# Substitutions in a minibinder against a Pragia fontium hexapeptide transferase

Target, a hexapeptide-repeat transferase from Pragia fontium (possibly a single domain): MKIGYEDNNDIFVTISIYIMILIKVFRGYFIRFVRRANFSGVVLIGRRVSIIGRAKHLNVGHGTKIEQDCIVQTIANYGITLGSFCTIGQGTMIRPSSLYRGTQGEGFSMGNGSAIGVYSYIGCAGNIIIGNNVLAGPRLTLIAENHLFDSANIDIKDQGVSQQGIIIEDNVWIGANVTILDGVTVSRGAIIAAGAVVIRSVPPYAVVAGVPAVIKRVRE

Starting minibinder, 66 residues: MTKEEKVKEAFKEKLKALGGNASYDEEKAMFKQSVKEAGLKIKNEKAYAKLFVEALREAYDDIKSQ

Predicted structure:
Amino acid sequence: MKIGYEDNNDIFVTISIYIMILIKVFRGYFIRFVRRANFSGVVLIGRRVSIIGRAKHLNVGHGTKIEQDCIVQTIANYGITLGSFCTIGQGTMIRPSSLYRGTQGEGFSMGNGSAIGVYSYIGCAGNIIIGNNVLAGPRLTLIAENHLFDSANIDIKDQGVSQQGIIIEDNVWIGANVTILDGVTVSRGAIIAAGAVVIRSVPPYAVVAGVPAVIKRVRE
Amino acid sequence: MTKEEKVKEAFKEKLKALGGNASYDEEKAMFKQSVKEAGLKIKNEKAYAKLFVEALREAYDDIKSQ
């Protein structure tokens, strides 16, 4: 039996969706006024969203959604800032530092209208800056640190790290399962194909793909 | 040879001189110099960026093929 389009639009489905939205709105106001988060306007917070650290260091603009099961660590030099009308997809972790190292990471900011897909990892030990109108698919992995390994005579964990950061400029489109490493700038208007591992900066309007990602063409 | 082709050739030679071990900042500087040397005047930011992307792709493809 084929389920018709009209069956998905019945009144009870519609009501249940509005109730879910209302609950997310109430969570947003609870976090804003009770936890003292810096939220503007209406912010939608899904079920089981964890804010680890001072909520006052989480800044979120109007219309932004942080979907269920996200973990947002605010223990960061610059805090965590999301613009307006953003989406943080279900199960995403924003992590400036290991809670066990005692070193505070830099932080994360994302501009207006940008979206990160479900089950993403934002390792913002070095600062990560995402611009406006960036669209990223599921399982985005940003790692703004790199363990140094120049000496084989010293354990890797004892050789230190680099934390140059990651910049993703406005109007970038990122496919599913993309990894972007420390020190990379993805310039405005670039496209990163699904599955790519980006270890070098991407010039404006470039289309890159592969492991490691290489320039395939320029847009239009 | 067009000015755009002169830019790409000059850029490729500069990148090859570094063995393809240029940082992004070095790539930008070398490309800017290559544009200046060819006498090419590009006012459109998008056109400049597109030429840069093409120059990068062609230069690294050539280096990889060696």

The site lay near the target's C-terminus, on loop residues Thr185, Ser187, Arg188, Arg200 to Tyr205, Arg219 and Glu220, and the strand from Val214 to Val218. The binder met it mainly with helix 3, joined by Tyr24 and Glu27 of helix 2. Binding was never measured; every structure and outcome here is a computed prediction.

## p.Lys46Asp and p.Val53Arg

The first variant combined p.Lys46Asp and p.Val53Arg, and it was predicted to impair binding severely. Binder Lys46 had rested on target Tyr205, and Val53 against Pro203, Ala206, Ile215 and Val218. No reliable pose emerged. Arginine may have overfilled that nonpolar patch, but either substitution could have been responsible. Both were dropped.

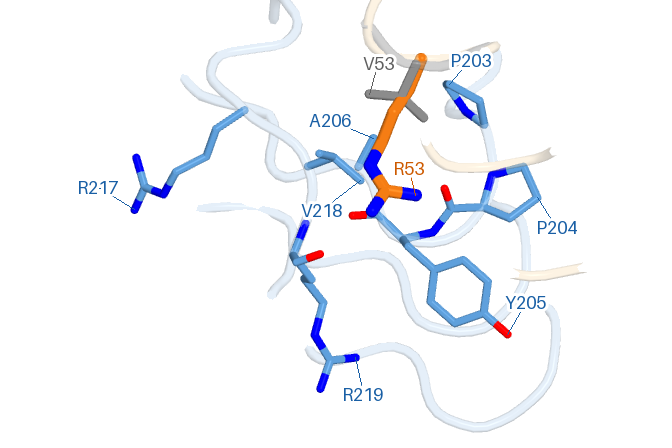
p.Val53Arg overlaid on the earlier pose near target Pro203, Ala206 and Val218, with the old side chain gray, the new one orange and target residues blue. In every panel, a dashed line is a polar contact in that particular model; some don't hold up in repeat predictions, and the text doesn't count them.

## p.Arg57Asp

Once p.Arg57Asp was introduced, the binder was predicted to become much weaker, and the substitution was discarded. Arg57 in helix 3 had lain against target Ile215, and the variant could not be placed with confidence. Short, charged aspartate probably made a poor replacement for arginine's long aliphatic stem.

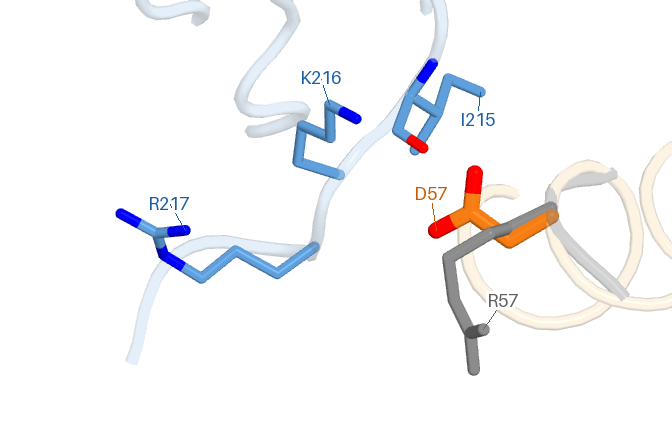
p.Arg57Asp overlaid on the earlier pose beside target Ile215, Lys216 and Arg217.

## p.Glu54Lys

Introducing p.Glu54Lys decreased predicted affinity. Binder Glu54 had only grazed target Val218, whereas lysine packed against it. Elsewhere, binder Tyr60 stopped packing against target Arg200, though whether that explained the decline was unclear. The starting design stayed.

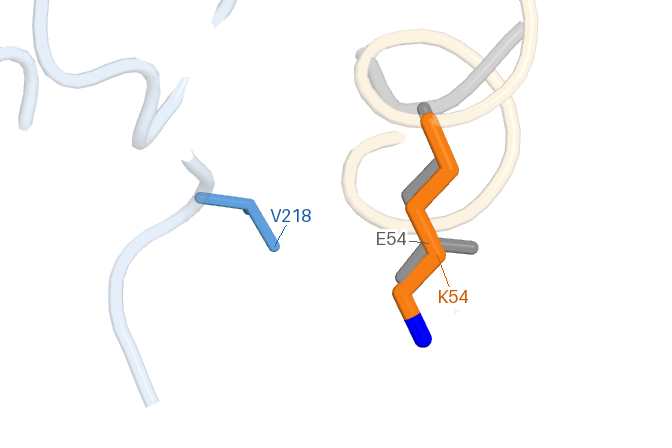
p.Glu54Lys beside target Val218.

## p.Arg57Met and p.Tyr60Arg

Modeled together, p.Arg57Met and p.Tyr60Arg appeared to enhance binding, giving a new best design so far. Met57 kept the contact with target Ile215 and added Arg217, plausibly because a long, uncharged chain suited both. Arg60 gave up tyrosine's hydrogen bond and packing with target Arg200 and brought a like charge near it, while binder Val53 lost touch with Ile215. Methionine offered the easier explanation, but neither substitution was tested alone.

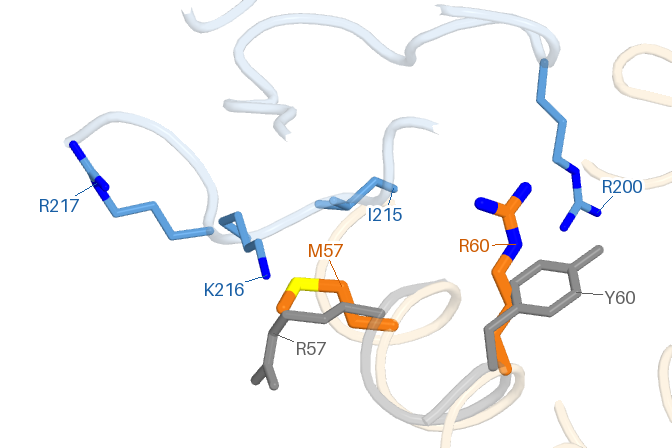
p.Arg57Met and p.Tyr60Arg with target Arg200, Ile215 and Arg217.

## p.Glu45Leu

With p.Glu45Leu, the binder was predicted to become far weaker than the best design so far, and its placement was uncertain. Glu45 had formed a salt bridge with target Arg188 at the start, though by now they scarcely met. Even a loose charge pairing may have mattered, so glutamate stayed.

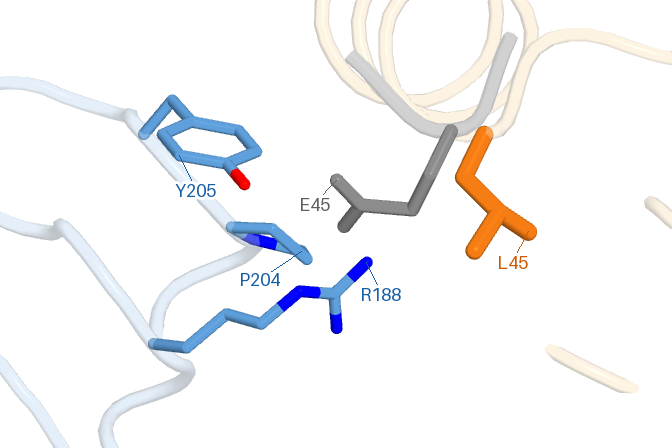
p.Glu45Leu near target Arg188, Pro204 and Tyr205.

## p.Ala49Tyr

Introducing p.Ala49Tyr sharply decreased predicted affinity. Tyrosine touched target Pro204 and Tyr205, just as alanine had, so the contacts alone did not explain the loss. Helix 3 may have needed a small side chain to sit close to this loop. Ala49 was retained.

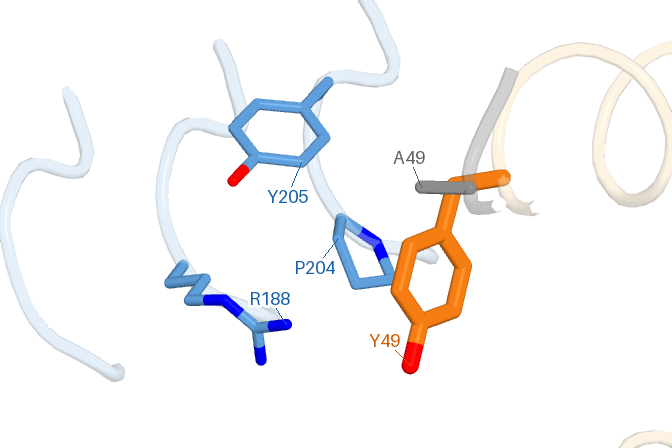
p.Ala49Tyr with target Arg188, Pro204 and Tyr205.

## p.Tyr24Asp

Here p.Tyr24Asp was modeled, and it appeared to impair binding greatly. Binder Tyr24 had hydrogen-bonded to target Ser187 and packed on Ser201 and Pro203. Aspartate instead formed a salt bridge with Arg200 and hydrogen bonds with Ser201, and the backbone of binder Ala22 also bonded to Arg200. These polar gains apparently could not replace the ring's reach and surface, and tyrosine stayed.

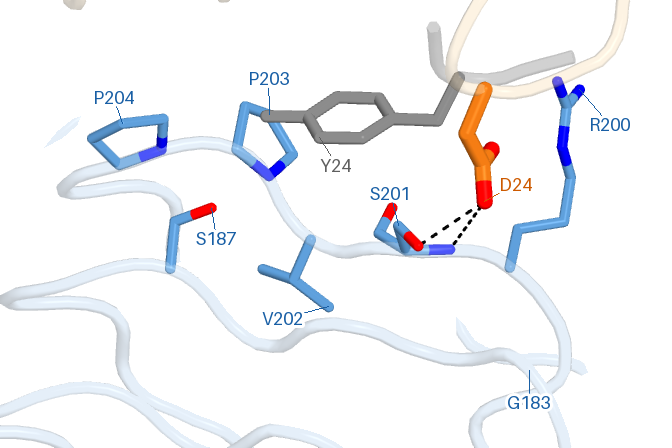
p.Tyr24Asp among target Ser187, Arg200, Ser201 and Pro203.

## p.Val53Leu

Once p.Val53Leu was in place, predicted binding became much weaker, with no dependable pose. Valine had fitted against target Pro203, Ala206 and Val218. Leucine is also nonpolar but longer, which suggested that space was limiting. It was not kept.

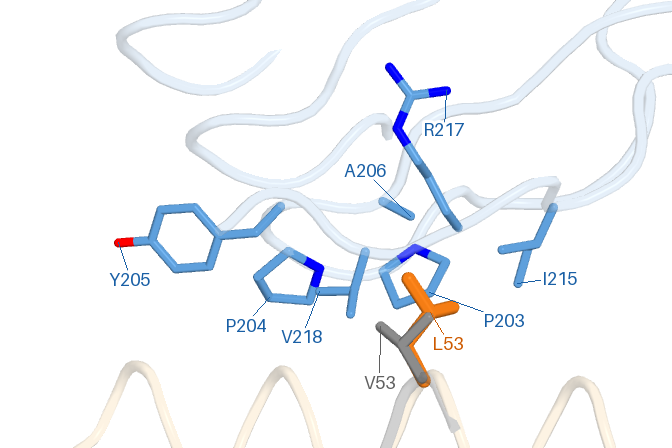
p.Val53Leu overlaid on the earlier pose near target Pro203, Ala206 and Val218.

## p.Leu56Pro

Introducing p.Leu56Pro greatly reduced predicted affinity and was rejected. Leu56 had packed against target Ile215, and the variant found no convincing position. Proline lacks a backbone amide hydrogen, so it probably distorted helix 3 as well as removing that packing.

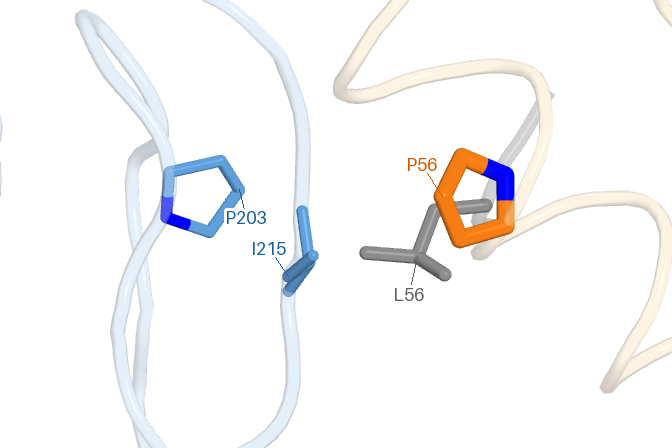
p.Leu56Pro overlaid on the earlier pose beside target Pro203 and Ile215.

## p.Val53Ser

This variant carried p.Val53Ser, which was predicted to enhance binding and joined the best design so far. Serine lost valine's contact with target Ala206, kept Pro203 and Val218, and hydrogen-bonded to the Pro204 backbone. A small hydroxyl-bearing side chain apparently suited this tight spot. Binder Tyr24 also gained target Thr185, while binder Lys50 gained Tyr205 and traded a salt bridge with Glu220 for a hydrogen bond to its backbone.

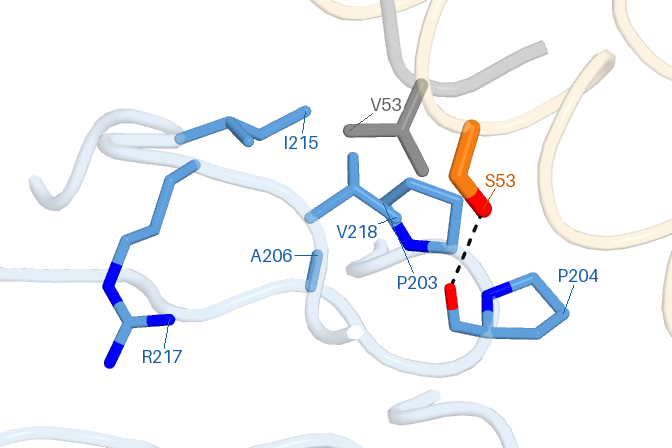
p.Val53Ser with target Pro203, Pro204, Ala206 and Val218.

## p.Lys50Asn and p.Leu56Ile

Once p.Lys50Asn and p.Leu56Ile were introduced, the binder was predicted to become far weaker and had no settled pose. Lys50 had stretched across target Tyr205, Val218 and Glu220, and Leu56 now rested on Pro203. Asparagine is shorter than lysine and β-branched isoleucine less comfortable in helices than leucine, so either could have contributed. Neither was kept.

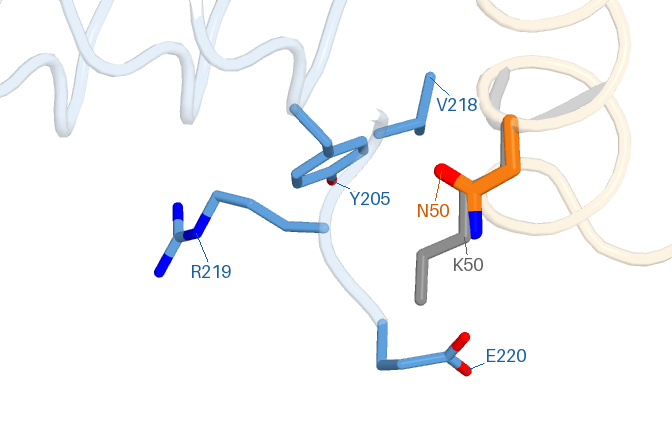
p.Lys50Asn overlaid on the earlier pose near target Tyr205, Val218 and Glu220.

## p.Ser53Lys

Introducing p.Ser53Lys strongly decreased predicted affinity, leaving the pose unresolved. Lysine removed the hydroxyl that had bonded to the target's Pro204 backbone and put a long chain beside Pro203 and Val218. As with leucine, crowding seemed likely. Ser53 stayed.

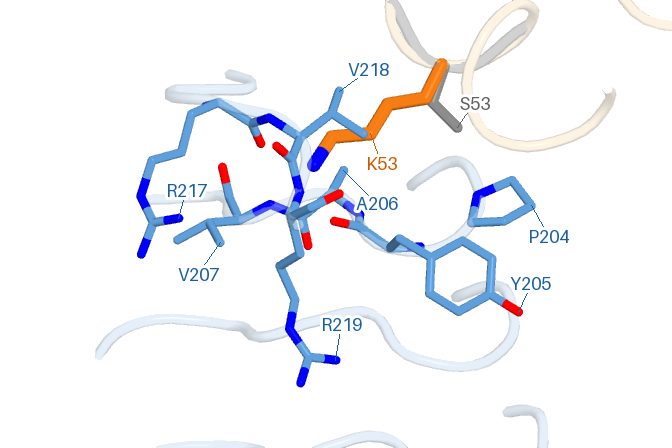
p.Ser53Lys overlaid on the earlier pose near target Pro204, Ala206 and Val218.

## p.Lys46Glu and p.Ala49Ile

The pair p.Lys46Glu and p.Ala49Ile was modeled next and appeared to impair binding badly, yielding no trustworthy pose. Both original residues had touched target Tyr205, and Ala49 also Pro204. Added bulk at position 49 echoed the tyrosine variant, but the charge reversal at 46 could also have hurt. Both were discarded.

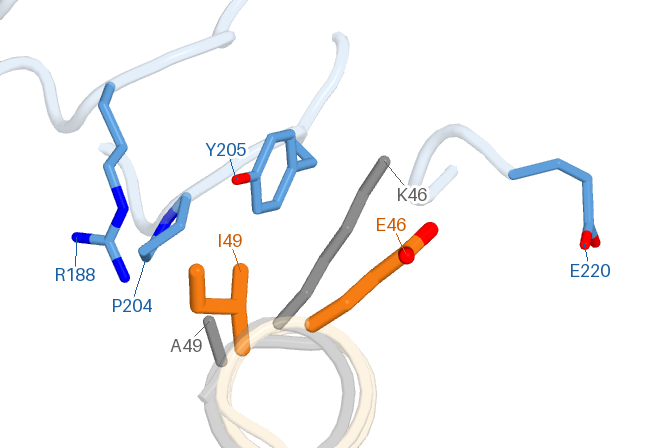
p.Lys46Glu and p.Ala49Ile overlaid on the earlier pose near target Pro204, Tyr205 and Glu220.

## p.Tyr24Glu and p.Leu56Ile

With p.Tyr24Glu and p.Leu56Ile, the binder was predicted to become much weaker and could not be reliably positioned. Tyr24 had engaged target Thr185, Ser187 and Ser201, and Leu56 had contacted Pro203. Losing the ring fitted the aspartate result, although isoleucine's share remained unknown. Neither was carried forward.

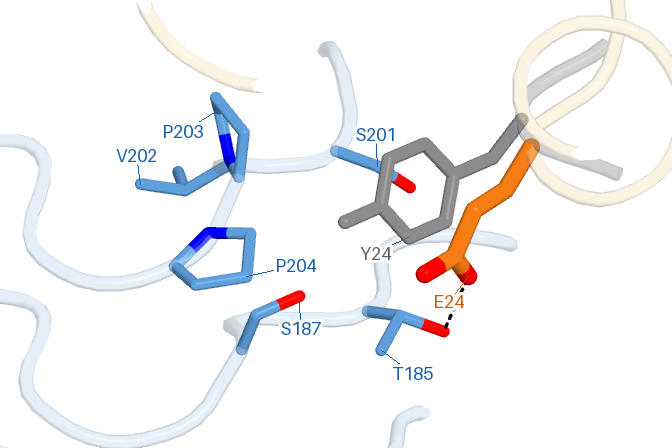
p.Tyr24Glu near target Thr185, Ser187 and Ser201.

## p.Glu54Ile

Introducing p.Glu54Ile decreased predicted affinity. Glutamate by now packed against target Val218, and so did isoleucine, leaving no explanation in the contacts. Since lysine had also fared worse, the negative charge may have helped near this basic strand. Glu54 was retained.

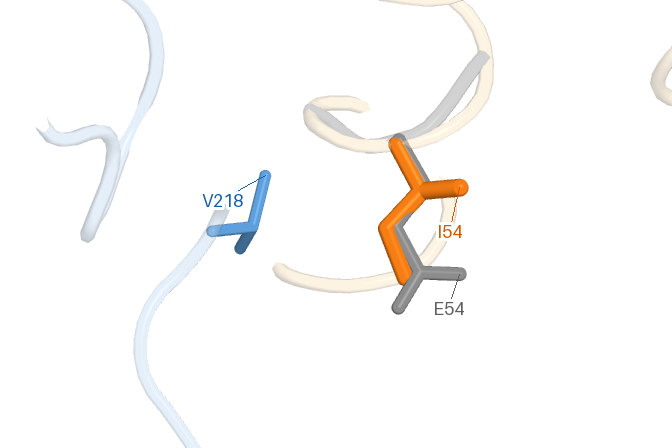
p.Glu54Ile beside target Val218.

## p.Lys64Asp

Modeled in this case was p.Lys64Asp, which appeared to enhance binding and was kept. Lys64, at the end of helix 3, had merely brushed target Val214. Aspartate formed a salt bridge with target Arg200, while binder Glu27 lost its own. The acid may have offset the repulsion between binder Arg60 and Arg200.

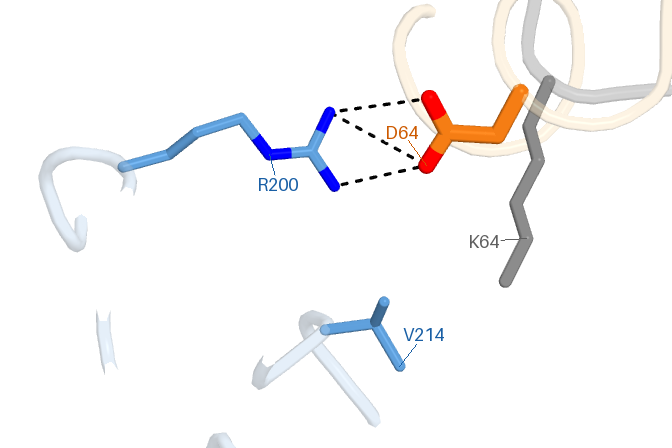
p.Lys64Asp with target Arg200 and Val214.

## The resulting design

The best design overall carried p.Val53Ser, p.Arg57Met, p.Tyr60Arg and p.Lys64Asp. It was predicted to bind far better than the start, with a confidently modeled interface.

Final sequence: MTKEEKVKEAFKEKLKALGGNASYDEEKAMFKQSVKEAGLKIKNEKAYAKLFSEALMEARDDIDSQ

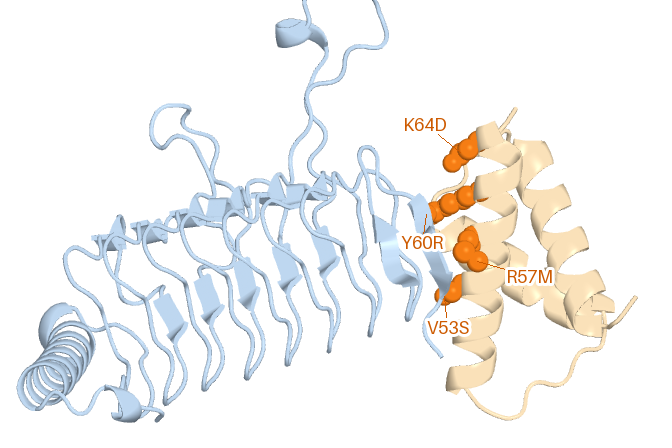
The whole final complex, with the target pale blue, the binder pale orange and side chains differing from the start as orange spheres.

## What this target wants from a binder

The predictions favored an intact helix lying close to the target's Pro203 to Tyr205 loop, with small binder residues at the closest points: alanine at 49 and serine at 53, bonded to the Pro204 backbone. Around them, Lys46 and Lys50 covered Tyr205, and Phe52 and Leu56 covered Pro203, although the lysines were only changed in pairs and Phe52 never. Tyr24 spanned target Thr185, Ser187 and Ser201.

At the edges, the predictions favored acids, with binder Glu45 facing target Arg188, Asp64 facing Arg200, and Glu54 beside Val218. Position 57 appeared to need a long side chain against Ile215. Methionine there was favored only in combination with Arg60, which ultimately packed on Arg200 and bonded to the Ser201 backbone despite the like charge.

The predictions argued against bulk at 49 or 53, proline at 56, and aspartate at 24 or 57, even where it brought new polar contacts, as it did at 24.